# Substitutions in a nanobody designed against ClpS

The target is the ATP-dependent Clp protease adapter protein ClpS from Hyphomicrobiales.

Target sequence: MSQDDTVITPKTVIKPKVDKPKLYKVILFNDDYTPREFVEMILQAVFRTGDAVAHRIMITAHQKGSCVVAVYARDIAETKVTEAMDYAKEAGFPLMFTAEPEE

Starting nanobody, numbered sequentially along the chain: QVQLVESGGGLVQPRGSLRLSCAASGFIFSILFMSWYRQAPGKEREMVSTILMRSDATNYSDSVKGRFTISRDNAKNTVYLHMNSLKPEDTAVYYCNAYTEEEKPWGQGTQVTVSS

In silico complex, binder last:
Amino acid sequence: MSQDDTVITPKTVIKPKVDKPKLYKVILFNDDYTPREFVEMILQAVFRTGDAVAHRIMITAHQKGSCVVAVYARDIAETKVTEAMDYAKEAGFPLMFTAEPEE
Amino acid sequence: QVQLVESGGGLVQPRGSLRLSCAASGFIFSILFMSWYRQAPGKEREMVSTILMRSDATNYSDSVKGRFTISRDNAKNTVYLHMNSLKPEDTAVYYCNAYTEEEKPWGQGTQVTVSS
Repeated sequence: MSQDDTVITPKTVIKPKVDKPKLYKVILFNDDYTPREFVEMILQAVFRTGDAVAHRIMITAHQKGSCVVAVYARDIAETKVTEAMDYAKEAGFPLMFTAEPEE
Repeated sequence: QVQLVESGGGLVQPRGSLRLSCAASGFIFSILFMSWYRQAPGKEREMVSTILMRSDATNYSDSVKGRFTISRDNAKNTVYLHMNSLKPEDTAVYYCNAYTEEEKPWGQGTQVTVSS
């Protein structure tokens, strides 16, 4: 390993004005038809939450009408929403997620 | 790995009844829910019924509500589709599907034909 570990950013670098990457929040919406068990399964399988987090998100969506599940870059958020809604469609439940800009 | 084998299809008269079976084997504790789908010639595969393994909650498409019942026998690791009041429109290949976190195995299907 050479020690040409020159920092990628020189000391007098003109730092580009970096806008923070556009992040998208994934939102779960409550409905009266999808069983709680299914909601928690999707949160764990698609969004990789732990059991306790999935339970809290599901309860919050039930109590408040919706809950933020996670925040991702746009393409990841959209892919995960599509995946989750495809599983819901396969089981015949009207479970709904959206991906919305965080700002 | 989960394997699914459907059985019980056949030829039946209109207004008749038929019971389909889907026997699950392999790593069956990984199954979270199971569904019946059907596909008629020239049509897309459609969901018929679903059962959740922990709660036994069920769901049905509107086209079969009141006529079909999904149930299971945990001792045999088998899910059933009880089809009553059959119509020619129910003619299709019926597929069993399972959802696990790792895979969505399908059976090979069983033909149901309702003669007019």

All structures and outcomes here are computational predictions, not experimental measurements.

## p.Asn59Phe and p.Lys104Ile

Predicted binding for the variant carrying p.Asn59Phe and p.Lys104Ile is weaker than for the starting design, which remains the baseline. In the binder's CDR2, Asn59 hydrogen-bonds to the backbone of target Ala91 and Gly92 and rests against Phe93. In CDR3, Lys104 lies against target Tyr87 and forms a salt bridge with Glu90. The hydrophobic replacements cannot supply these polar interactions, but the variant has no reliable placement, and the loss cannot be assigned to either substitution.

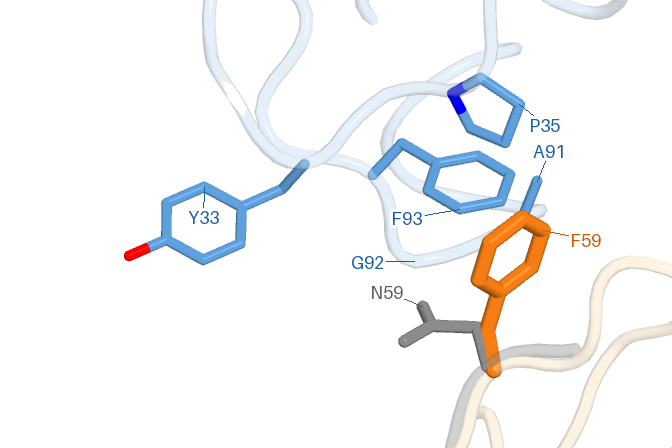
Binder p.Asn59Phe overlaid on the baseline pose, with the old side chain gray, the new one orange, and target Tyr33, Pro35, Ala91, Gly92 and Phe93 blue. Here and below, any dashes link polar atoms that lie close in one sampled model; only those that persist from model to model count as bonds in the text.

## p.Ser55Glu

Versus the baseline, p.Ser55Glu is predicted to bind worse. Binder Ser55, in CDR2, hydrogen-bonds to target Glu37 through both its backbone and its side chain. Glutamate would bring a negative charge close to that carboxylate, so repulsion is a plausible cause, although the new contacts are uncertain. Serine stays.

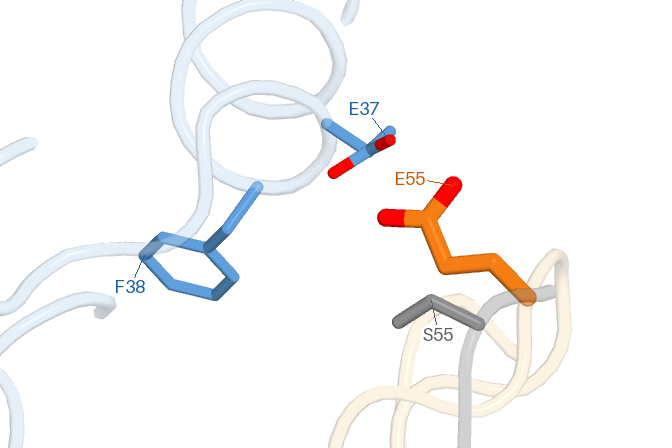
Binder p.Ser55Glu with target Glu37 and Phe38.

## p.Thr50Ile

The next substitution is p.Thr50Ile, and the result is a looser predicted binder than the baseline. Thr50, in CDR2, touches target Ala91 and hydrogen-bonds to its backbone. Isoleucine keeps the branched shape but adds bulk and has no hydroxyl. The modelled complex is too uncertain to show which difference matters, and threonine is retained.

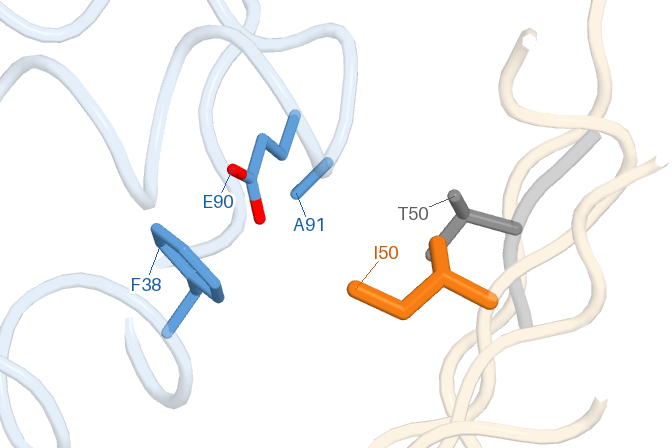
Binder p.Thr50Ile with target Phe38, Glu90 and Ala91.

## p.Phe33Pro and p.Ala57Ile

With p.Phe33Pro and p.Ala57Ile, predicted binding deteriorates, and neither is kept. In the baseline, Phe33 of CDR1 sits against target Phe38 and Ala91, while Ala57 of CDR2 meets target Pro35. Proline removes the aromatic ring and constrains the backbone, and isoleucine needs more room than alanine. Either could be responsible, and the variant yields no dependable arrangement to inspect.

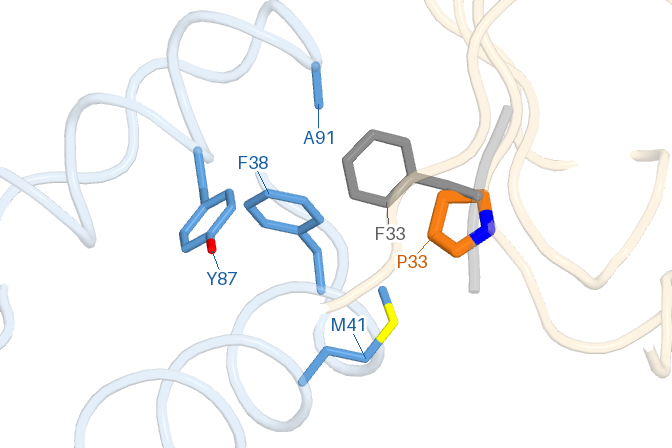
Binder p.Phe33Pro overlaid on the baseline pose, with target Phe38, Met41, Tyr87 and Ala91.

## p.Tyr99Leu

In the model, p.Tyr99Leu appears to leave the nanobody about as good at binding ClpS as before. Tyr99, in CDR3, leans on target Tyr87, and leucine preserves that contact. This suggests that an aromatic ring is dispensable here. With no clear gain, the baseline keeps tyrosine.

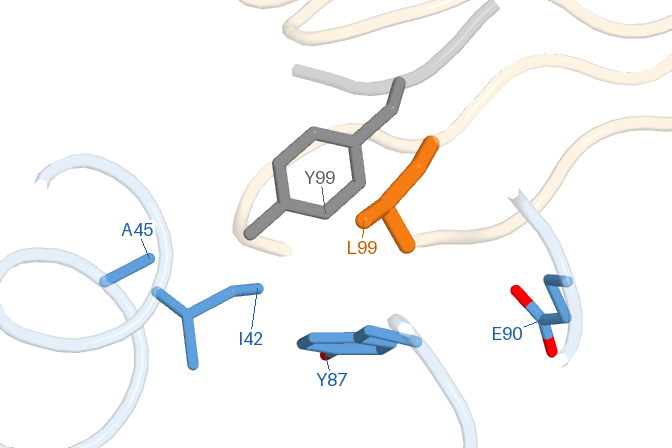
Binder p.Tyr99Leu with target Ile42, Ala45, Tyr87 and Glu90.

## p.Met34Ile and p.Ala57Val

Computed binding strength with p.Met34Ile and p.Ala57Val is higher than for the baseline. Residue 34, in CDR1, has no persistent target contact before or after, while Val57 touches target Pro35 as alanine does. Elsewhere, binder Phe33 gains contact with target Met41, and binder Leu52 loses target Pro35.

Valine may cover the nonpolar proline ring better, or isoleucine may adjust the neighbouring Phe33 from within the nanobody. Their contributions cannot be separated, and both enter the new baseline.

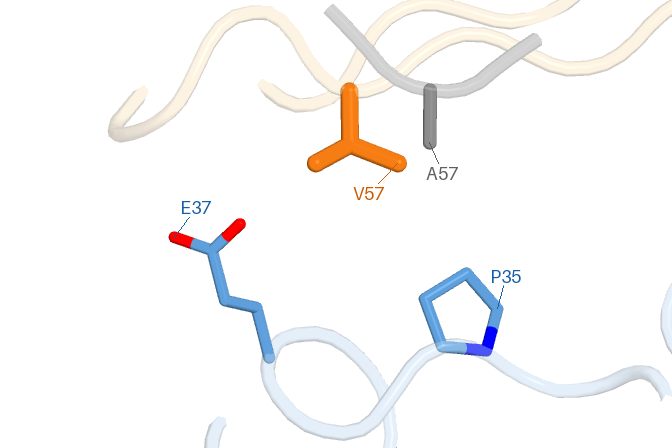
Binder p.Ala57Val with target Pro35 and Glu37.

## p.Leu52Glu and p.Tyr99Arg

Versus this baseline, p.Leu52Glu with p.Tyr99Arg is predicted to bind far worse, and the pair is dropped. Leu52, in CDR2, rests against target Phe38. Binder Tyr99 now contacts target Tyr87 and Glu90, hydrogen-bonding to the latter. Burying a carboxylate beside a phenyl ring would be costly, but arginine may also contribute, and neither new side chain can be located with confidence.

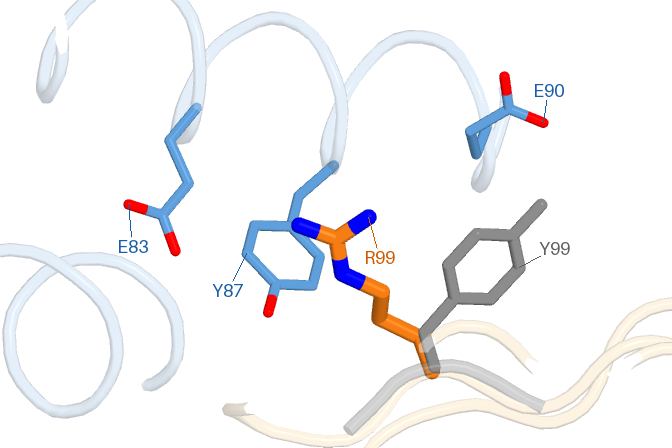
Binder p.Tyr99Arg overlaid on the baseline pose, with target Glu83, Tyr87 and Glu90.

## p.Ser35Ala

Here the substitution is p.Ser35Ala, which gives a much looser predicted binder and is not kept. Ser35, in CDR1, only grazes target Glu90 and Ala91. Alanine retains the faint contact with Glu90, and binder Phe33 loses target Met41. These modest changes do not fully explain so large a decline. The serine hydroxyl may help organise the nanobody's own binding face.

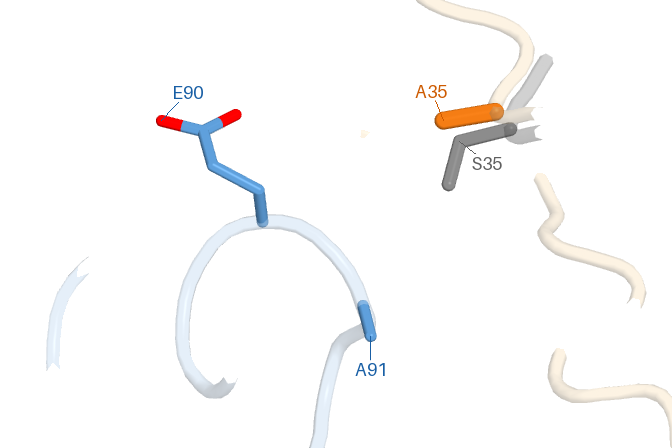
Binder p.Ser35Ala with target Glu90 and Ala91.

## p.Arg54Lys

With p.Arg54Lys, predicted binding improves, and the variant becomes the baseline. Arg54, in CDR2, contacts target Glu37 in the starting design but has no consistent partner on the target by this stage. Lysine keeps the positive charge and likewise makes no lasting contact, so the interface offers no explanation for the gain.

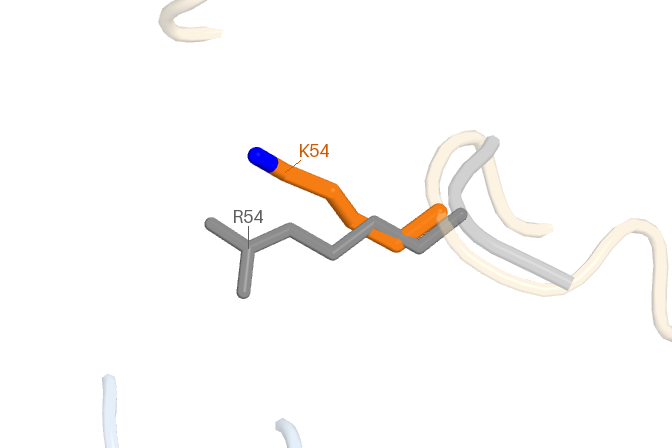
Binder p.Arg54Lys, with no target residue near enough to be drawn.

## p.Tyr99Asn

In the model, p.Tyr99Asn appears to leave the nanobody far better at binding ClpS, and it is carried forward. In the preceding baseline, binder Tyr99 touches and hydrogen-bonds to target Glu90. Asparagine also bonds to that glutamate and lies against target Tyr87.

Binder Lys104 gains close contact and a salt bridge with target Glu90, and binder Leu52 reaches target Met41, although framework Tyr37 gives up a hydrogen bond to Glu90. A reasonable inference is that the compact amide satisfies the glutamate while leaving room for neighbouring side chains to close in.

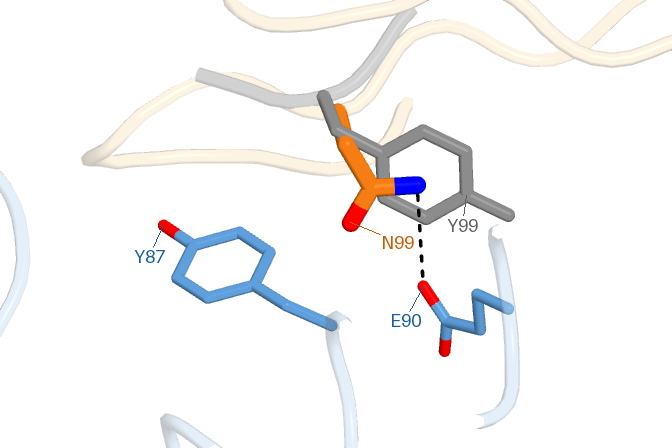
Binder p.Tyr99Asn with target Tyr87 and Glu90.

## p.Leu32Ile

Predicted binding strength for p.Leu32Ile is much lower than for the baseline, so leucine stays. Leu32, in CDR1, spans target Met41, Ala45 and Tyr87. Isoleucine no longer reaches Ala45, and the adjacent binder Phe33 loses target Met41. Since the side chains are isomers, shape is the likely cause: branching closer to the backbone seems to fit less well between these helical residues.

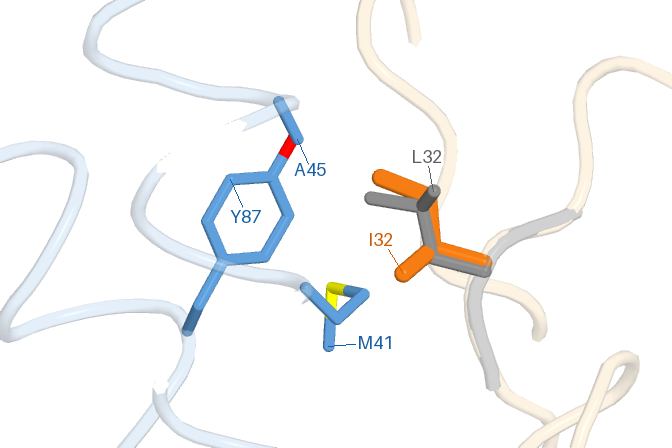
Binder p.Leu32Ile with target Met41, Ala45 and Tyr87.

## p.Phe33Leu

Versus the baseline, p.Phe33Leu is expected to bind far worse and is set aside. Binder Phe33 now lies among target Phe38, Met41, Tyr87, Glu90 and Ala91, bridging both helical stretches of the site. Leucine is also hydrophobic, but probably cannot fill the space of a broad, flat ring. How this variant would sit on the target is unresolved.

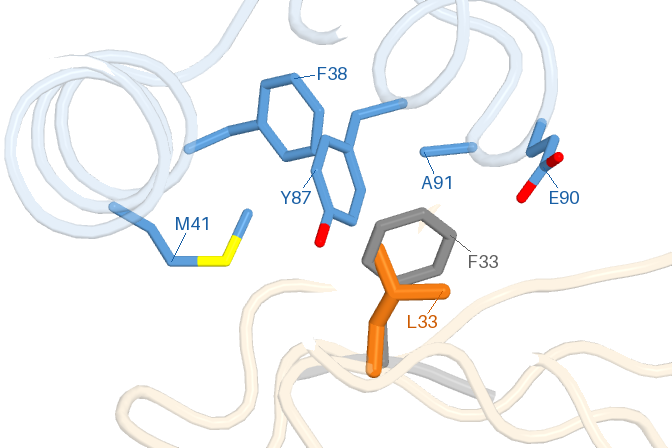
Binder p.Phe33Leu with target Phe38, Met41, Tyr87, Glu90 and Ala91.

## p.Leu52Gln and p.Asn99Val

The next variant combines p.Leu52Gln with p.Asn99Val and is a far looser predicted binder, leaving the baseline unchanged. Glutamine puts a polar amide where binder Leu52 meets the nonpolar target residues Phe38 and Met41. Valine removes the amide of binder Asn99, which adjoins target Tyr87 and bonds to Glu90. Either mismatch could explain the decline, but no trustworthy geometry emerges for the pair.

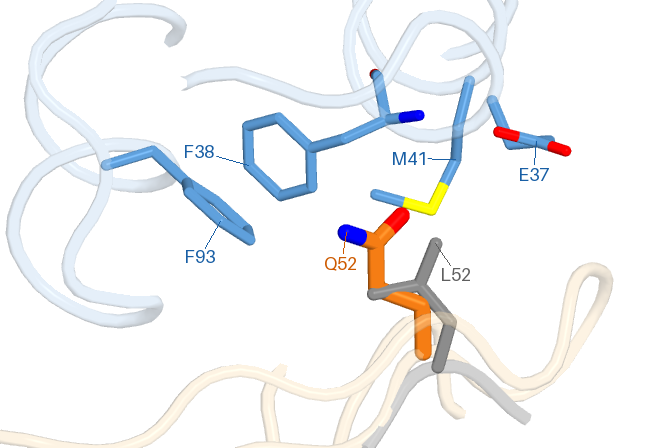
Binder p.Leu52Gln overlaid on the baseline pose, with target Glu37, Phe38, Met41 and Phe93.

## p.Thr58Phe and p.Thr100Trp

With p.Thr58Phe and p.Thr100Trp, computed binding deteriorates sharply, and both threonines stay. Residue 58, in CDR2, only brushes target Phe93 with either side chain. Thr100, in CDR3, makes a backbone hydrogen bond to target Tyr87, whereas tryptophan holds no stable contact. Binder Thr50 also loses its bond to the backbone of target Ala91. The added bulk at one or both sites may pull the loops out of alignment.

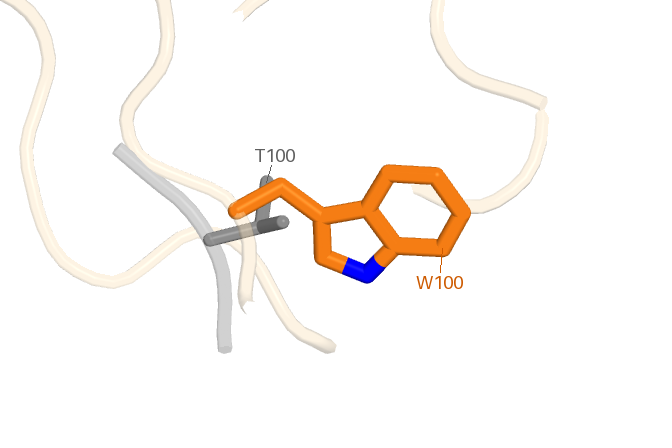
Binder p.Thr100Trp, with no target residue near enough to be drawn.

## p.Leu32Thr and p.Thr100Ile

In the model, p.Leu32Thr with p.Thr100Ile appears to leave the nanobody much worse at binding, and neither is adopted. Binder Ile100 preserves the backbone bond to target Tyr87, but binder Thr32 keeps only target Met41, losing Ala45 and Tyr87.

Binder Leu52 trades target Met41 for Pro35, and binder Ser55 gains a hydrogen bond to target Glu37. Meanwhile, binder Phe33 and Val57 lose target Glu90 and Glu37, respectively. The shorter reach at binder position 32 echoes p.Leu32Ile and is a plausible cause, though this pair does not isolate it.

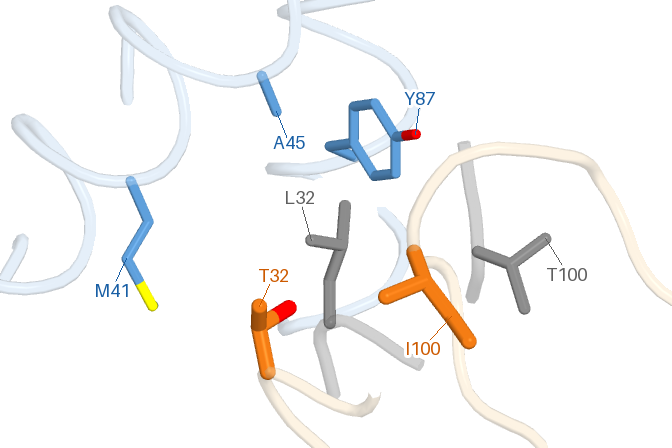
Binder p.Thr100Ile and p.Leu32Thr with target Met41, Ala45 and Tyr87.

## p.Asn59Tyr

Predicted binding strength for p.Asn59Tyr is far lower than for the baseline, which keeps asparagine. Binder Asn59 still bonds to the backbone of target Ala91 and Gly92 and touches Phe93. Tyrosine can form hydrogen bonds too, but its hydroxyl sits at the far end of a bulky ring. The variant's placement is uncertain, yet the result suggests that this target backbone needs a short polar partner.

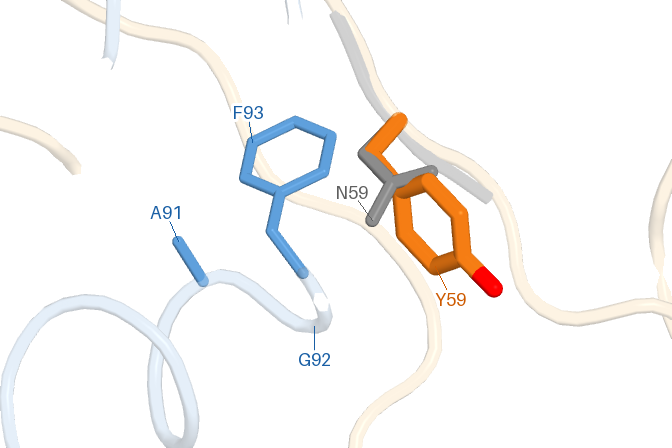
Binder p.Asn59Tyr overlaid on the baseline pose, with target Ala91, Gly92 and Phe93.

## The resulting design

The best design carries p.Met34Ile, p.Arg54Lys, p.Ala57Val and p.Tyr99Asn. It is predicted to bind far better than the starting nanobody, and its interface is modelled with confidence.

Final sequence: QVQLVESGGGLVQPRGSLRLSCAASGFIFSILFISWYRQAPGKEREMVSTILMKSDVTNYSDSVKGRFTISRDNAKNTVYLHMNSLKPEDTAVYYCNANTEEEKPWGQGTQVTVSS

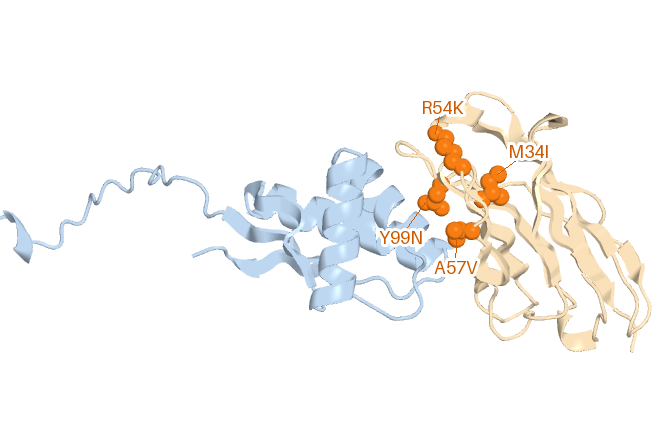
The whole final complex, with the target pale blue, the binder pale orange and the side chains that differ from the start shown as orange spheres.

## What ClpS wants from a binder

The predictions favor a closely fitted hydrophobic centre. Binder Leu32, Phe33 and Leu52 together cover target Phe38, Met41, Ala45, Tyr87 and Ala91, with binder Val57 alongside at target Pro35 and Glu37. Shape appears critical, since even isoleucine at binder position 32 or leucine at 33 is strongly disfavored.

Around this centre, they favor compact polar side chains. Binder Thr50 and Asn59, joined by the larger framework Tyr37, hydrogen-bond to the target backbone from Glu90 to Gly92, where a helix gives way to a loop. Asparagine is the best residue tried at binder position 99, engaging target Glu90 beside the salt bridge from binder Lys104. The backbone of binder Thr100 bonds to target Tyr87, and binder Glu101 pairs with target Arg48, although no variant tests that pairing.

The predictions argue against an aromatic ring at binder position 59, glutamate at 55, and replacing the hydroxyl-bearing residues at 35 or 50 with nonpolar ones. Polar residues at binder position 52 and large rings at 58 and 100 also look unfavorable, but that evidence comes only from paired substitutions.